Engineer: The target is the phage gp6-like head-tail connector protein from Pseudomonadota: MTTVTLEEAKLHMRVDHDEEDSYILGLIAAAETHVSMFLGDGLPDPMPAPVKAAVLLLVGDLYENRERQGDRTLTESTAYSMLLAPYRSMAVL

The starting nanobody, numbered sequentially along its chain, is: QVQLVESGGRLVQTGGSLRLSCAASGDLSNVTLLGWFRQAPGKEREFVAAILTRSDLTYYADSVAGRFTISRDNAKNTVALQMNSLKPEDTAIYYCAAMFKSRGGGYSDYWGQGTQVTVSS

The predicted pose of the binder on its target:
């Protein structure tokens, strides 16, 4: 299912309790879905490290911005986009 | 504002090692990723290695995993890339980058000017 673990996500978000575990798991699933759609052919299996980093950055952004802004602002970063570029199905750079 | 200056690029032979350094200055408090990217002649810039600053976990492109190591200085003003078992394919300009979350919720990148690494056969 997911290849980004709850433990990795909690380290990135600096969460040291278990009270939000199901919420964070939902954020992981949402972030993986968003990245999968951005890539166009789903998530590579096994997930490459740069794709894991991109998912974690998105989870952290969603966790901090529980309302409406998070995922679109990351793709404005050239560095973020370069994490994903080799794995996109379209050959557009 | 963040400024990044790379150093350490030079000519090395295949199988050799090289250590790159990136001096970061300015306010790093909102940096979420510190990393290295590279651009070979005629190719697009590509990811090499990164540290996610909140977790301190490191991530590497498959082409360099096991050969390169990214690290931060104790002062956290310097990011280094130790490059071992160098191959001609590693020849590129290496750029240090910082991904930064602005107050308005957007993300910006800061990039160094690059340092040339040339690996001869």
């Amino acid at each position: 299912m997911t290849t980004v673990t709850l433990e990795e996500a909690k380290l990135h978000m600096r969460v040291d309790h278990d009270e939000e575990d199901s919420y964070i798991l939902g954020l992981i699933a949402a972030a993986e879905t968003h990245v999968s759609m951005f890539l166009g052919d789903g998530l590579p299996d096994p997930m490459p490290a740069p794709v894991k980093a991109a998912v974690l950055l998105l989870v952290g952004d969603l966790y901090e911005n529980r309302e409406r802004q998070g995922d679109r602002t990351l793709t404005e970063s050239t560095a973020y986009s370069m994490l994903l570029a080799p794995y996109r199905s379209m050959a557009v750079l | 504002q963040v400024q990044l200056v790379e150093s350490g690029g030079r000519l090395v032979q295949t199988g050799g090692s090289l250590r790159l350094s990136c001096a970061a200055s300015g306010d790093l408090s909102n940096v979420t990723l510190l990393g290295w990217f590279r651009q070979a002649p005629g190719k697009e810039r590509e990811f090499v290695a990164a540290i996610l600053t909140r977790s301190d976990l490191t991530y590497y492109a498959d082409s360099v995993a096991g050969r390169f190591t990214i690290s931060r200085d104790n002062a956290k003003n310097t990011v280094a890339l130790q490059m071992n078992s160098l191959k001609p394919e590693d020849t590129a300009i290496y750029y240090c980058a910082a991904m930064f979350k602005s107050r308005g919720g957007g993300y910006s990148d800061y990039w160094g000017q690059g340092t040339q690494v040339t690996v001869s056969s």

Analyst: All structures and binding outcomes here are computed predictions, not measurements.

Engineer: The first swap is L52Y, in CDR2, where the leucine rests on target Leu56 and Leu57. Which is predicted to bind more tightly, variant or parent?

Analyst: The parent, by far. The variant has no reliable pose, so I can only infer that tyrosine is too bulky here.

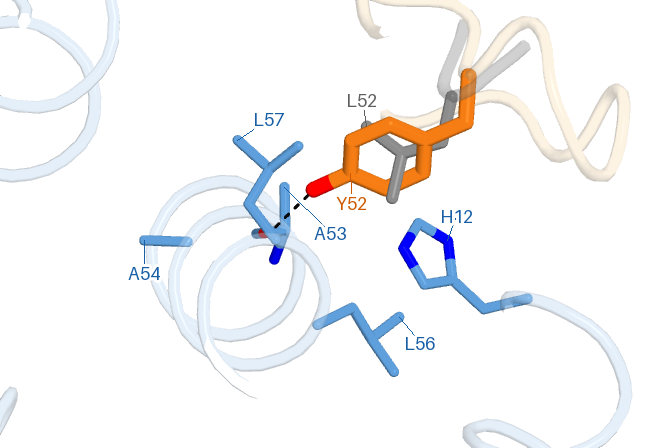
L52Y, with the old side chain gray, the new one orange, and target His12, Ala53, Leu56 and Leu57 blue. Throughout, dashed lines are the polar contacts of just the one model drawn; only those that persist from model to model count as bonds in the text.

Engineer: In T32Q/S108D, Thr32 lies against target Leu57, while Ser108 has no stable contact. Does predicted binding rise?

Analyst: Yes, and this becomes the parent. Gln32 only grazes target His12 and Leu57, and Asp108 makes no lasting contact. Binder Arg54 gains a hydrogen bond to the target's His12 backbone, so the benefit may be indirect; neither swap can be credited alone.

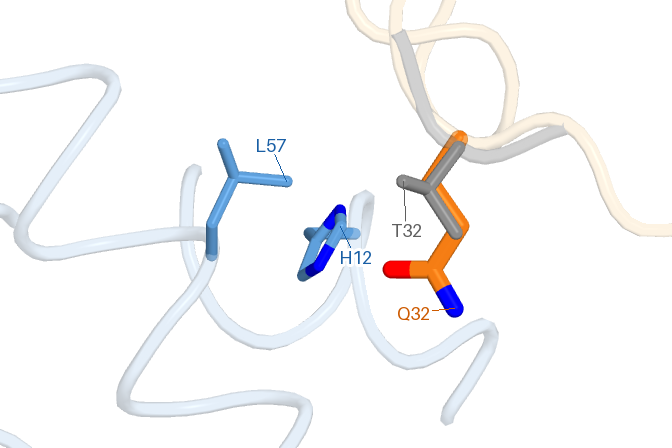
T32Q beside target His12 and Leu57.

Engineer: Lys101 forms a salt bridge with target Glu64, and Tyr107 hydrogen-bonds to target Asp61 and touches Thr73 and Leu74. Would K101E/Y107R bind less well?

Analyst: Yes, far less well in the prediction, with no dependable pose. Glutamate facing Glu64 probably turns attraction into repulsion, though losing the tyrosine may also matter.

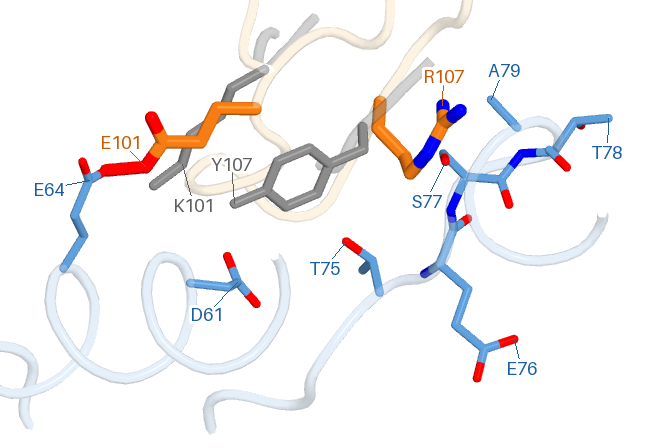
K101E/Y107R with target Asp61, Glu64 and Thr75 through Ala79.

Engineer: Ser55 contacts target Leu11, and Met99 lies against target Leu57, Leu74 and Ser77. Between S55D/M99L and the parent, which should bind more tightly?

Analyst: The prediction favors the parent. Asp55 adds a hydrogen bond to target His12, but Leu99 only brushes methionine's partners. The branched leucine may lack the reach.

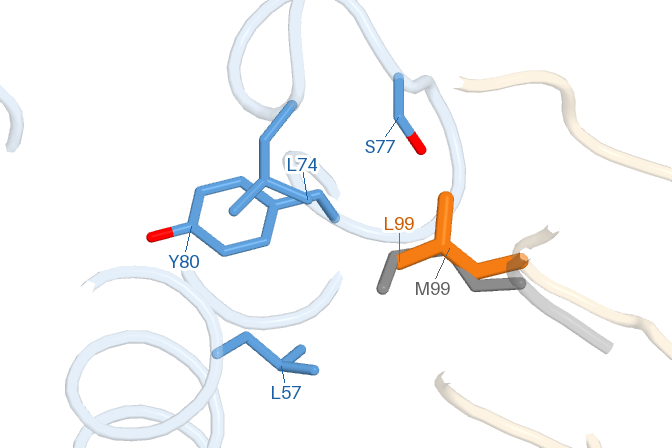
M99L among target Leu57, Leu74, Ser77 and Tyr80.

Engineer: Q32R/Y107E replaces the glutamine grazing target His12 and Leu57 and the tyrosine bonded to target Asp61. Does binding improve?

Analyst: No, it is predicted to fall. Arg32 gains a salt bridge to target Glu64, but Glu107 holds nothing steadily. An acid is probably unwelcome near Asp61.

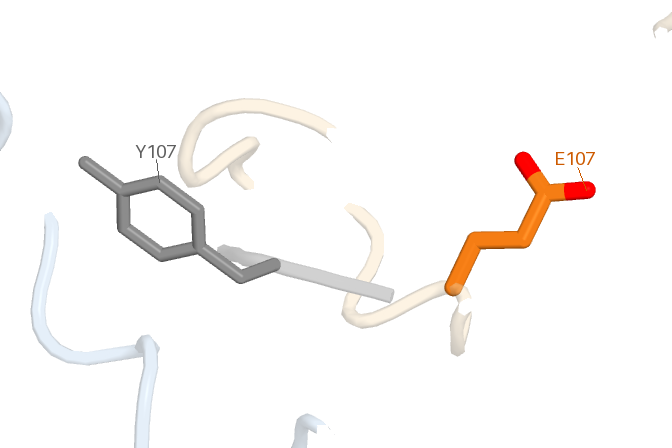
Y107E, with the old binder laid onto the new pose and no target residue near enough to draw.

Engineer: Binder Leu52 now touches target Ala53, Leu56 and Leu57, while the binder's own Leu57 skims target Glu8 and Leu11. Would L52I/L57A weaken binding?

Analyst: Yes, computed binding drops sharply. Ile52 keeps only target Leu57, Ala57 has no stable partner, and binder Ser55 loses target Leu11. Thinner hydrophobic packing from either swap could explain it.

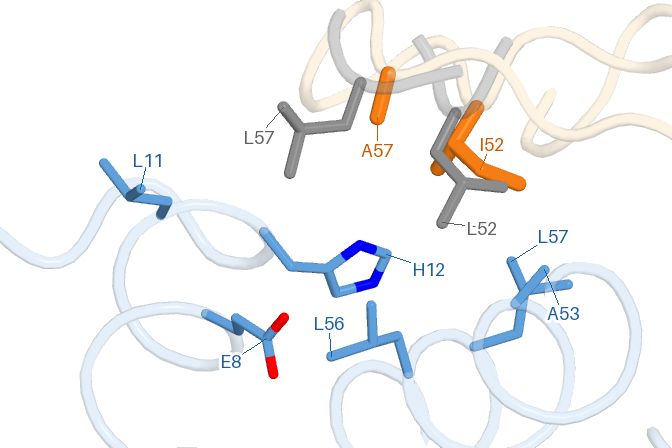
L52I/L57A with target Glu8, Leu11, Ala53, Leu56 and Leu57.

Engineer: S55Y/F100V changes the serine on target Leu11 and a phenylalanine with no regular target contact. Which binds better, variant or parent?

Analyst: The parent, by a wide predicted margin. The variant cannot be placed with confidence, so contacts offer no explanation. Tyr55 might crowd the interface, or Phe100 might support the binder's CDR3 loop.

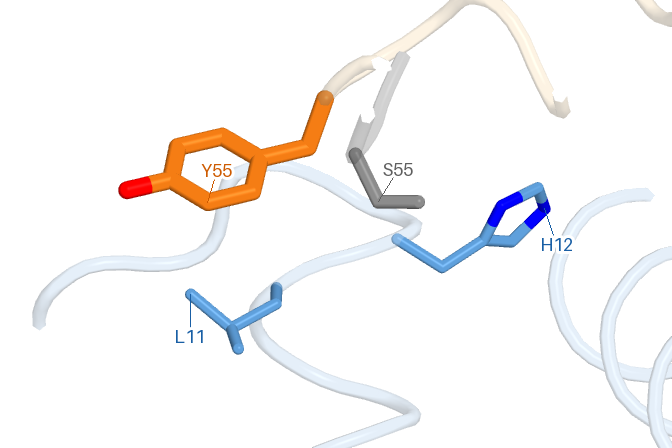
S55Y near target Leu11 and His12.

Engineer: Y107Q alone replaces the ring lying on target Asp61, Thr73 and Leu74. Does affinity rise?

Analyst: No, predicted affinity falls steeply, and no trustworthy pose emerges. Glutamine can also hydrogen-bond, which suggests that a polar group alone cannot stand in for the ring.

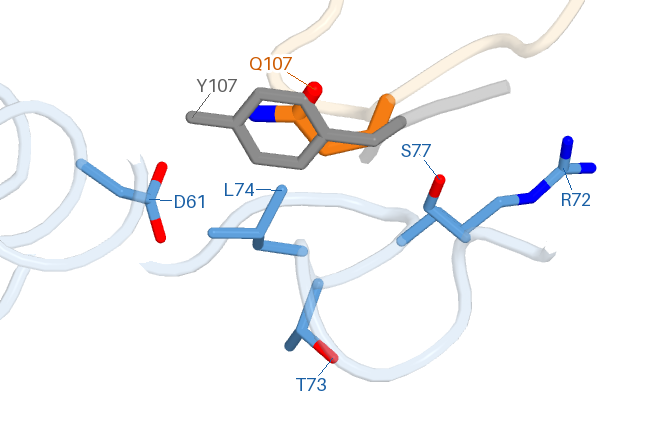
Y107Q with target Asp61, Arg72, Thr73, Leu74 and Ser77.

Engineer: T58P alters a CDR2 threonine with no consistent target contact. Would it bind less well than the parent?

Analyst: No, it is predicted to bind better and is carried forward. Pro58 has no stable contact either, but binder Tyr59 gains target Lys52, binder Leu33 gains target Leu83, and binder Arg54 bonds to the target's Met13 backbone. Proline may stiffen the backbone in a useful shape.

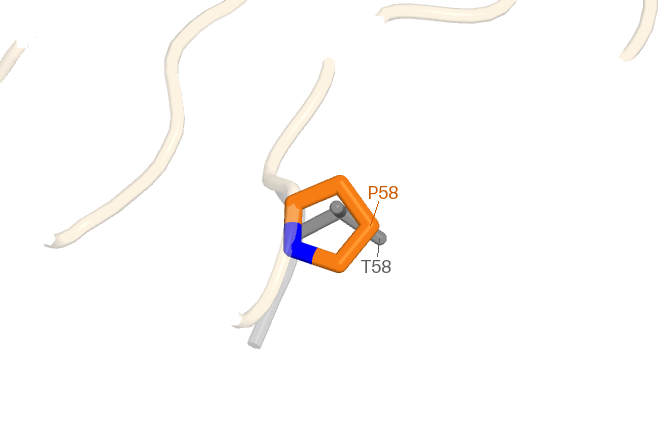
T58P, with no target residue close enough to draw.

Engineer: Leu52 covers target Ala53, Leu56 and Leu57; Arg54 hydrogen-bonds along target His12 to Arg14 and pairs with Glu64. How does L52I/R54A compare with the parent?

Analyst: The parent is expected to bind far more tightly. Ile52 and binder Tyr59 both lose target Leu56. Ala54 keeps the backbone bond to Arg14 but loses arginine's polar contacts. Both isoleucine variants miss Leu56, hinting at a shape mismatch, though neither isolates that swap.

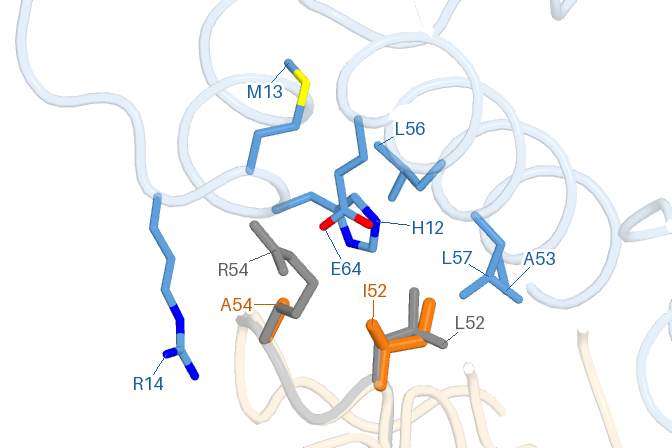
L52I/R54A with target His12 through Arg14, Ala53, Leu56, Leu57 and Glu64.

Engineer: Binder Ser55 and Leu57 both rest on target Leu11. Does binding increase with S55T/L57W?

Analyst: No, modelled binding falls. Both new residues keep Leu11 and Thr55 adds target His12, but binder Tyr59 loses target Leu56. The extra bulk may displace neighboring packing.

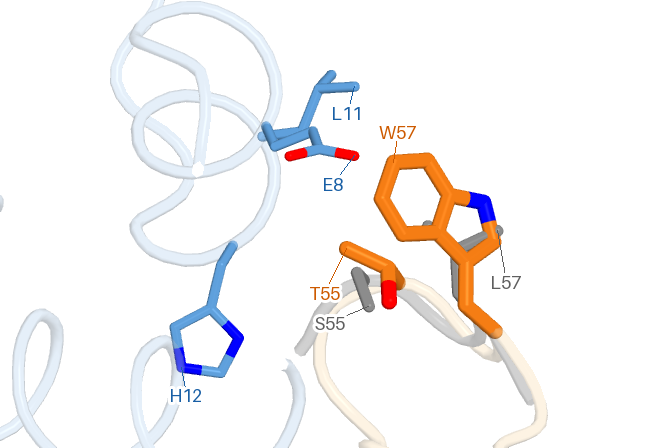
S55T/L57W beside target Glu8, Leu11 and His12.

Engineer: L52M/Y107S changes the leucine on target Ala53, Leu56 and Leu57 and the tyrosine on target Asp61 and Leu74. Would binding suffer?

Analyst: Yes, the predicted loss is large. Met52 still reaches target Leu56 and Leu57 and adds His12, whereas Ser107 merely skims target Thr73, Leu74 and Ser77. Given Y107Q, the missing ring is a plausible cause.

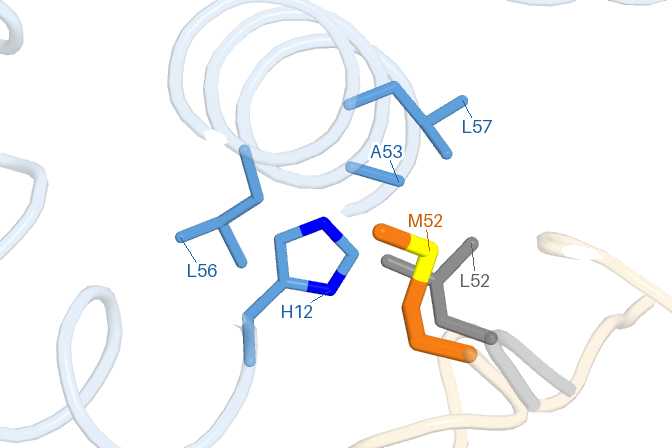
L52M among target His12, Ala53, Leu56 and Leu57.

Engineer: Gly106 lightly touches target Arg72. Which binds more tightly, G106D or the parent?

Analyst: Neither; their predictions look equivalent, so the parent stays. Asp106 lies along target Gly70 to Arg72 and hydrogen-bonds to that backbone, but repulsion from target Asp71 may cancel the gain.

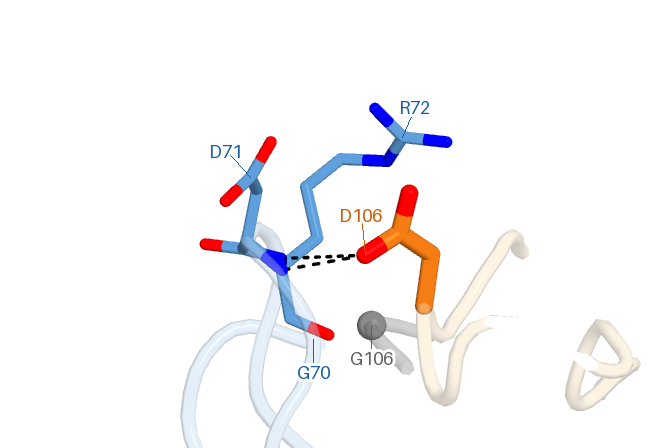
G106D alongside target Gly70, Asp71 and Arg72.

Engineer: G106Q/D109Y replaces that glycine and Asp109, which packs against and hydrogen-bonds to target Ser77, Thr78 and Ala79. Does binding strengthen?

Analyst: No, it is predicted to weaken greatly. Gln106 grazes target Thr73, while Tyr109 touches target Ala79 and Met82 and keeps only the bond to Ala79's backbone. A large ring probably fits this polar site poorly.

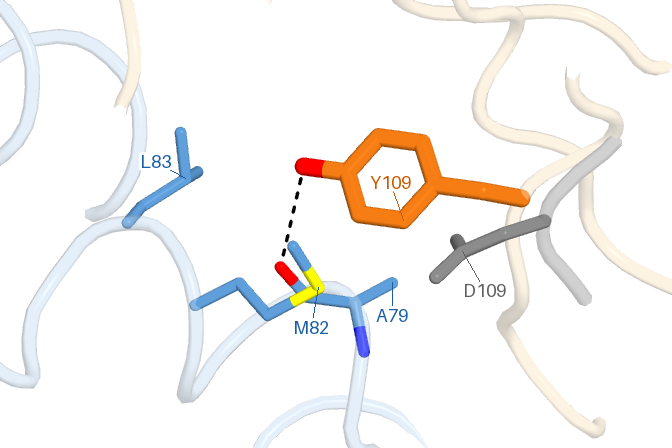
D109Y near target Ala79, Met82 and Leu83, with the old binder laid onto the new pose.

Engineer: D109S changes only that aspartate on target Ser77 to Ala79. Would it bind less well?

Analyst: Yes, much less well, as modelled. Ser109 retains hydrogen bonds to all three residues but loses the packing, and binder Asp62 loses its bond to target Tyr87. A target helix begins here, and helix amino ends favor negative charge, which may explain the preference for aspartate.

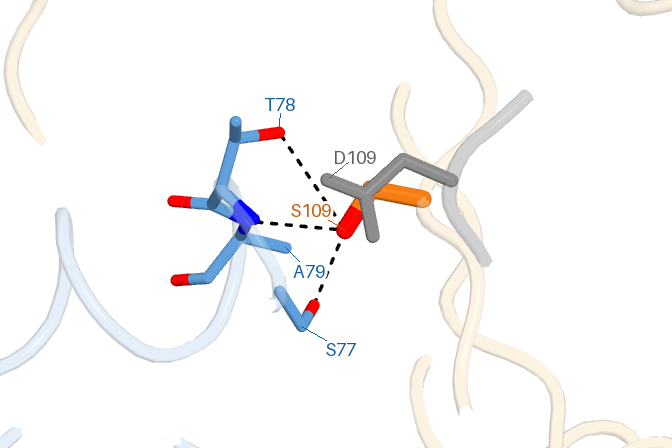
D109S at target Ser77, Thr78 and Ala79.

Engineer: Arg54 engages target His12, Met13, Arg14 and Glu64, while Tyr107 holds target Asp61 and Leu74. Which is tighter, R54G/Y107H or the parent?

Analyst: The variant is predicted to be tighter and becomes the parent. Gly54 keeps the backbone bond to target Arg14, and binder Thr53 adds another. His107 only brushes target Leu57, Asp61, Leu74 and Ser77, while binder Met99 trades target Leu74 for Tyr80. Glycine may let CDR2 settle while histidine preserves a ring, but their effects cannot be separated.

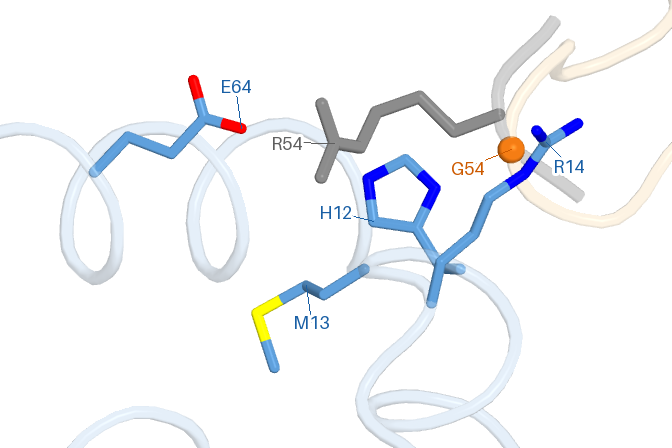
R54G with target His12, Met13, Arg14 and Glu64.

Engineer: Which design is best overall?

Analyst: The one carrying T32Q/R54G/T58P/Y107H/S108D, with a confidently modelled interface and far better predicted binding than the start: QVQLVESGGRLVQTGGSLRLSCAASGDLSNVQLLGWFRQAPGKEREFVAAILTGSDLPYYADSVAGRFTISRDNAKNTVALQMNSLKPEDTAIYYCAAMFKSRGGGHDDYWGQGTQVTVSS

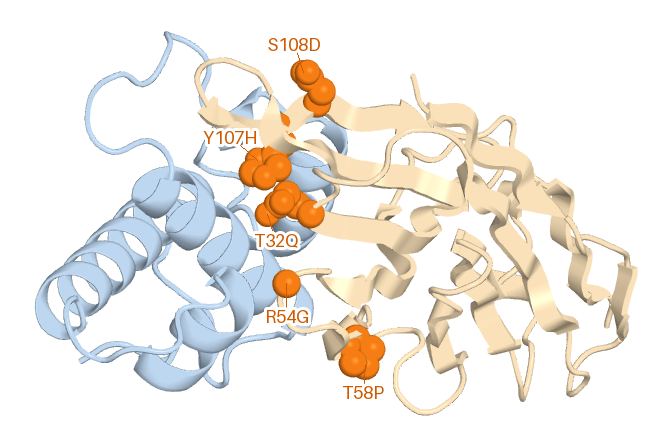
The final complex, with the target pale blue, the binder pale orange and side chains that differ from the start as orange spheres.

Engineer: What does this target want from a binder?

Analyst: The predictions favor hydrophobic cover for its helices: binder Leu52 and Tyr59 over target Ala53 and Leu56, and binder Met99 reaching target Leu57 and Tyr80. Framework Phe37, Phe47 and Trp111, never varied, cover the patch around target Ala79, Met82 and Leu83.

For polar contacts, they favor binder Asp109 at the start of the target helix, Lys101 opposite target Glu64, and CDR2 backbone bonds to target Arg14. Proline helps at binder position 58, and a ring seems preferred at 107, either tyrosine or, alongside Gly54, histidine.

They disfavor tyrosine at binder position 52, glutamine at 107 and serine at 109. Less certainly, since those swaps come in pairs, they argue against other replacements for Leu52, larger residues at 55, leucine at 99 and acids facing target Asp61 and Glu64.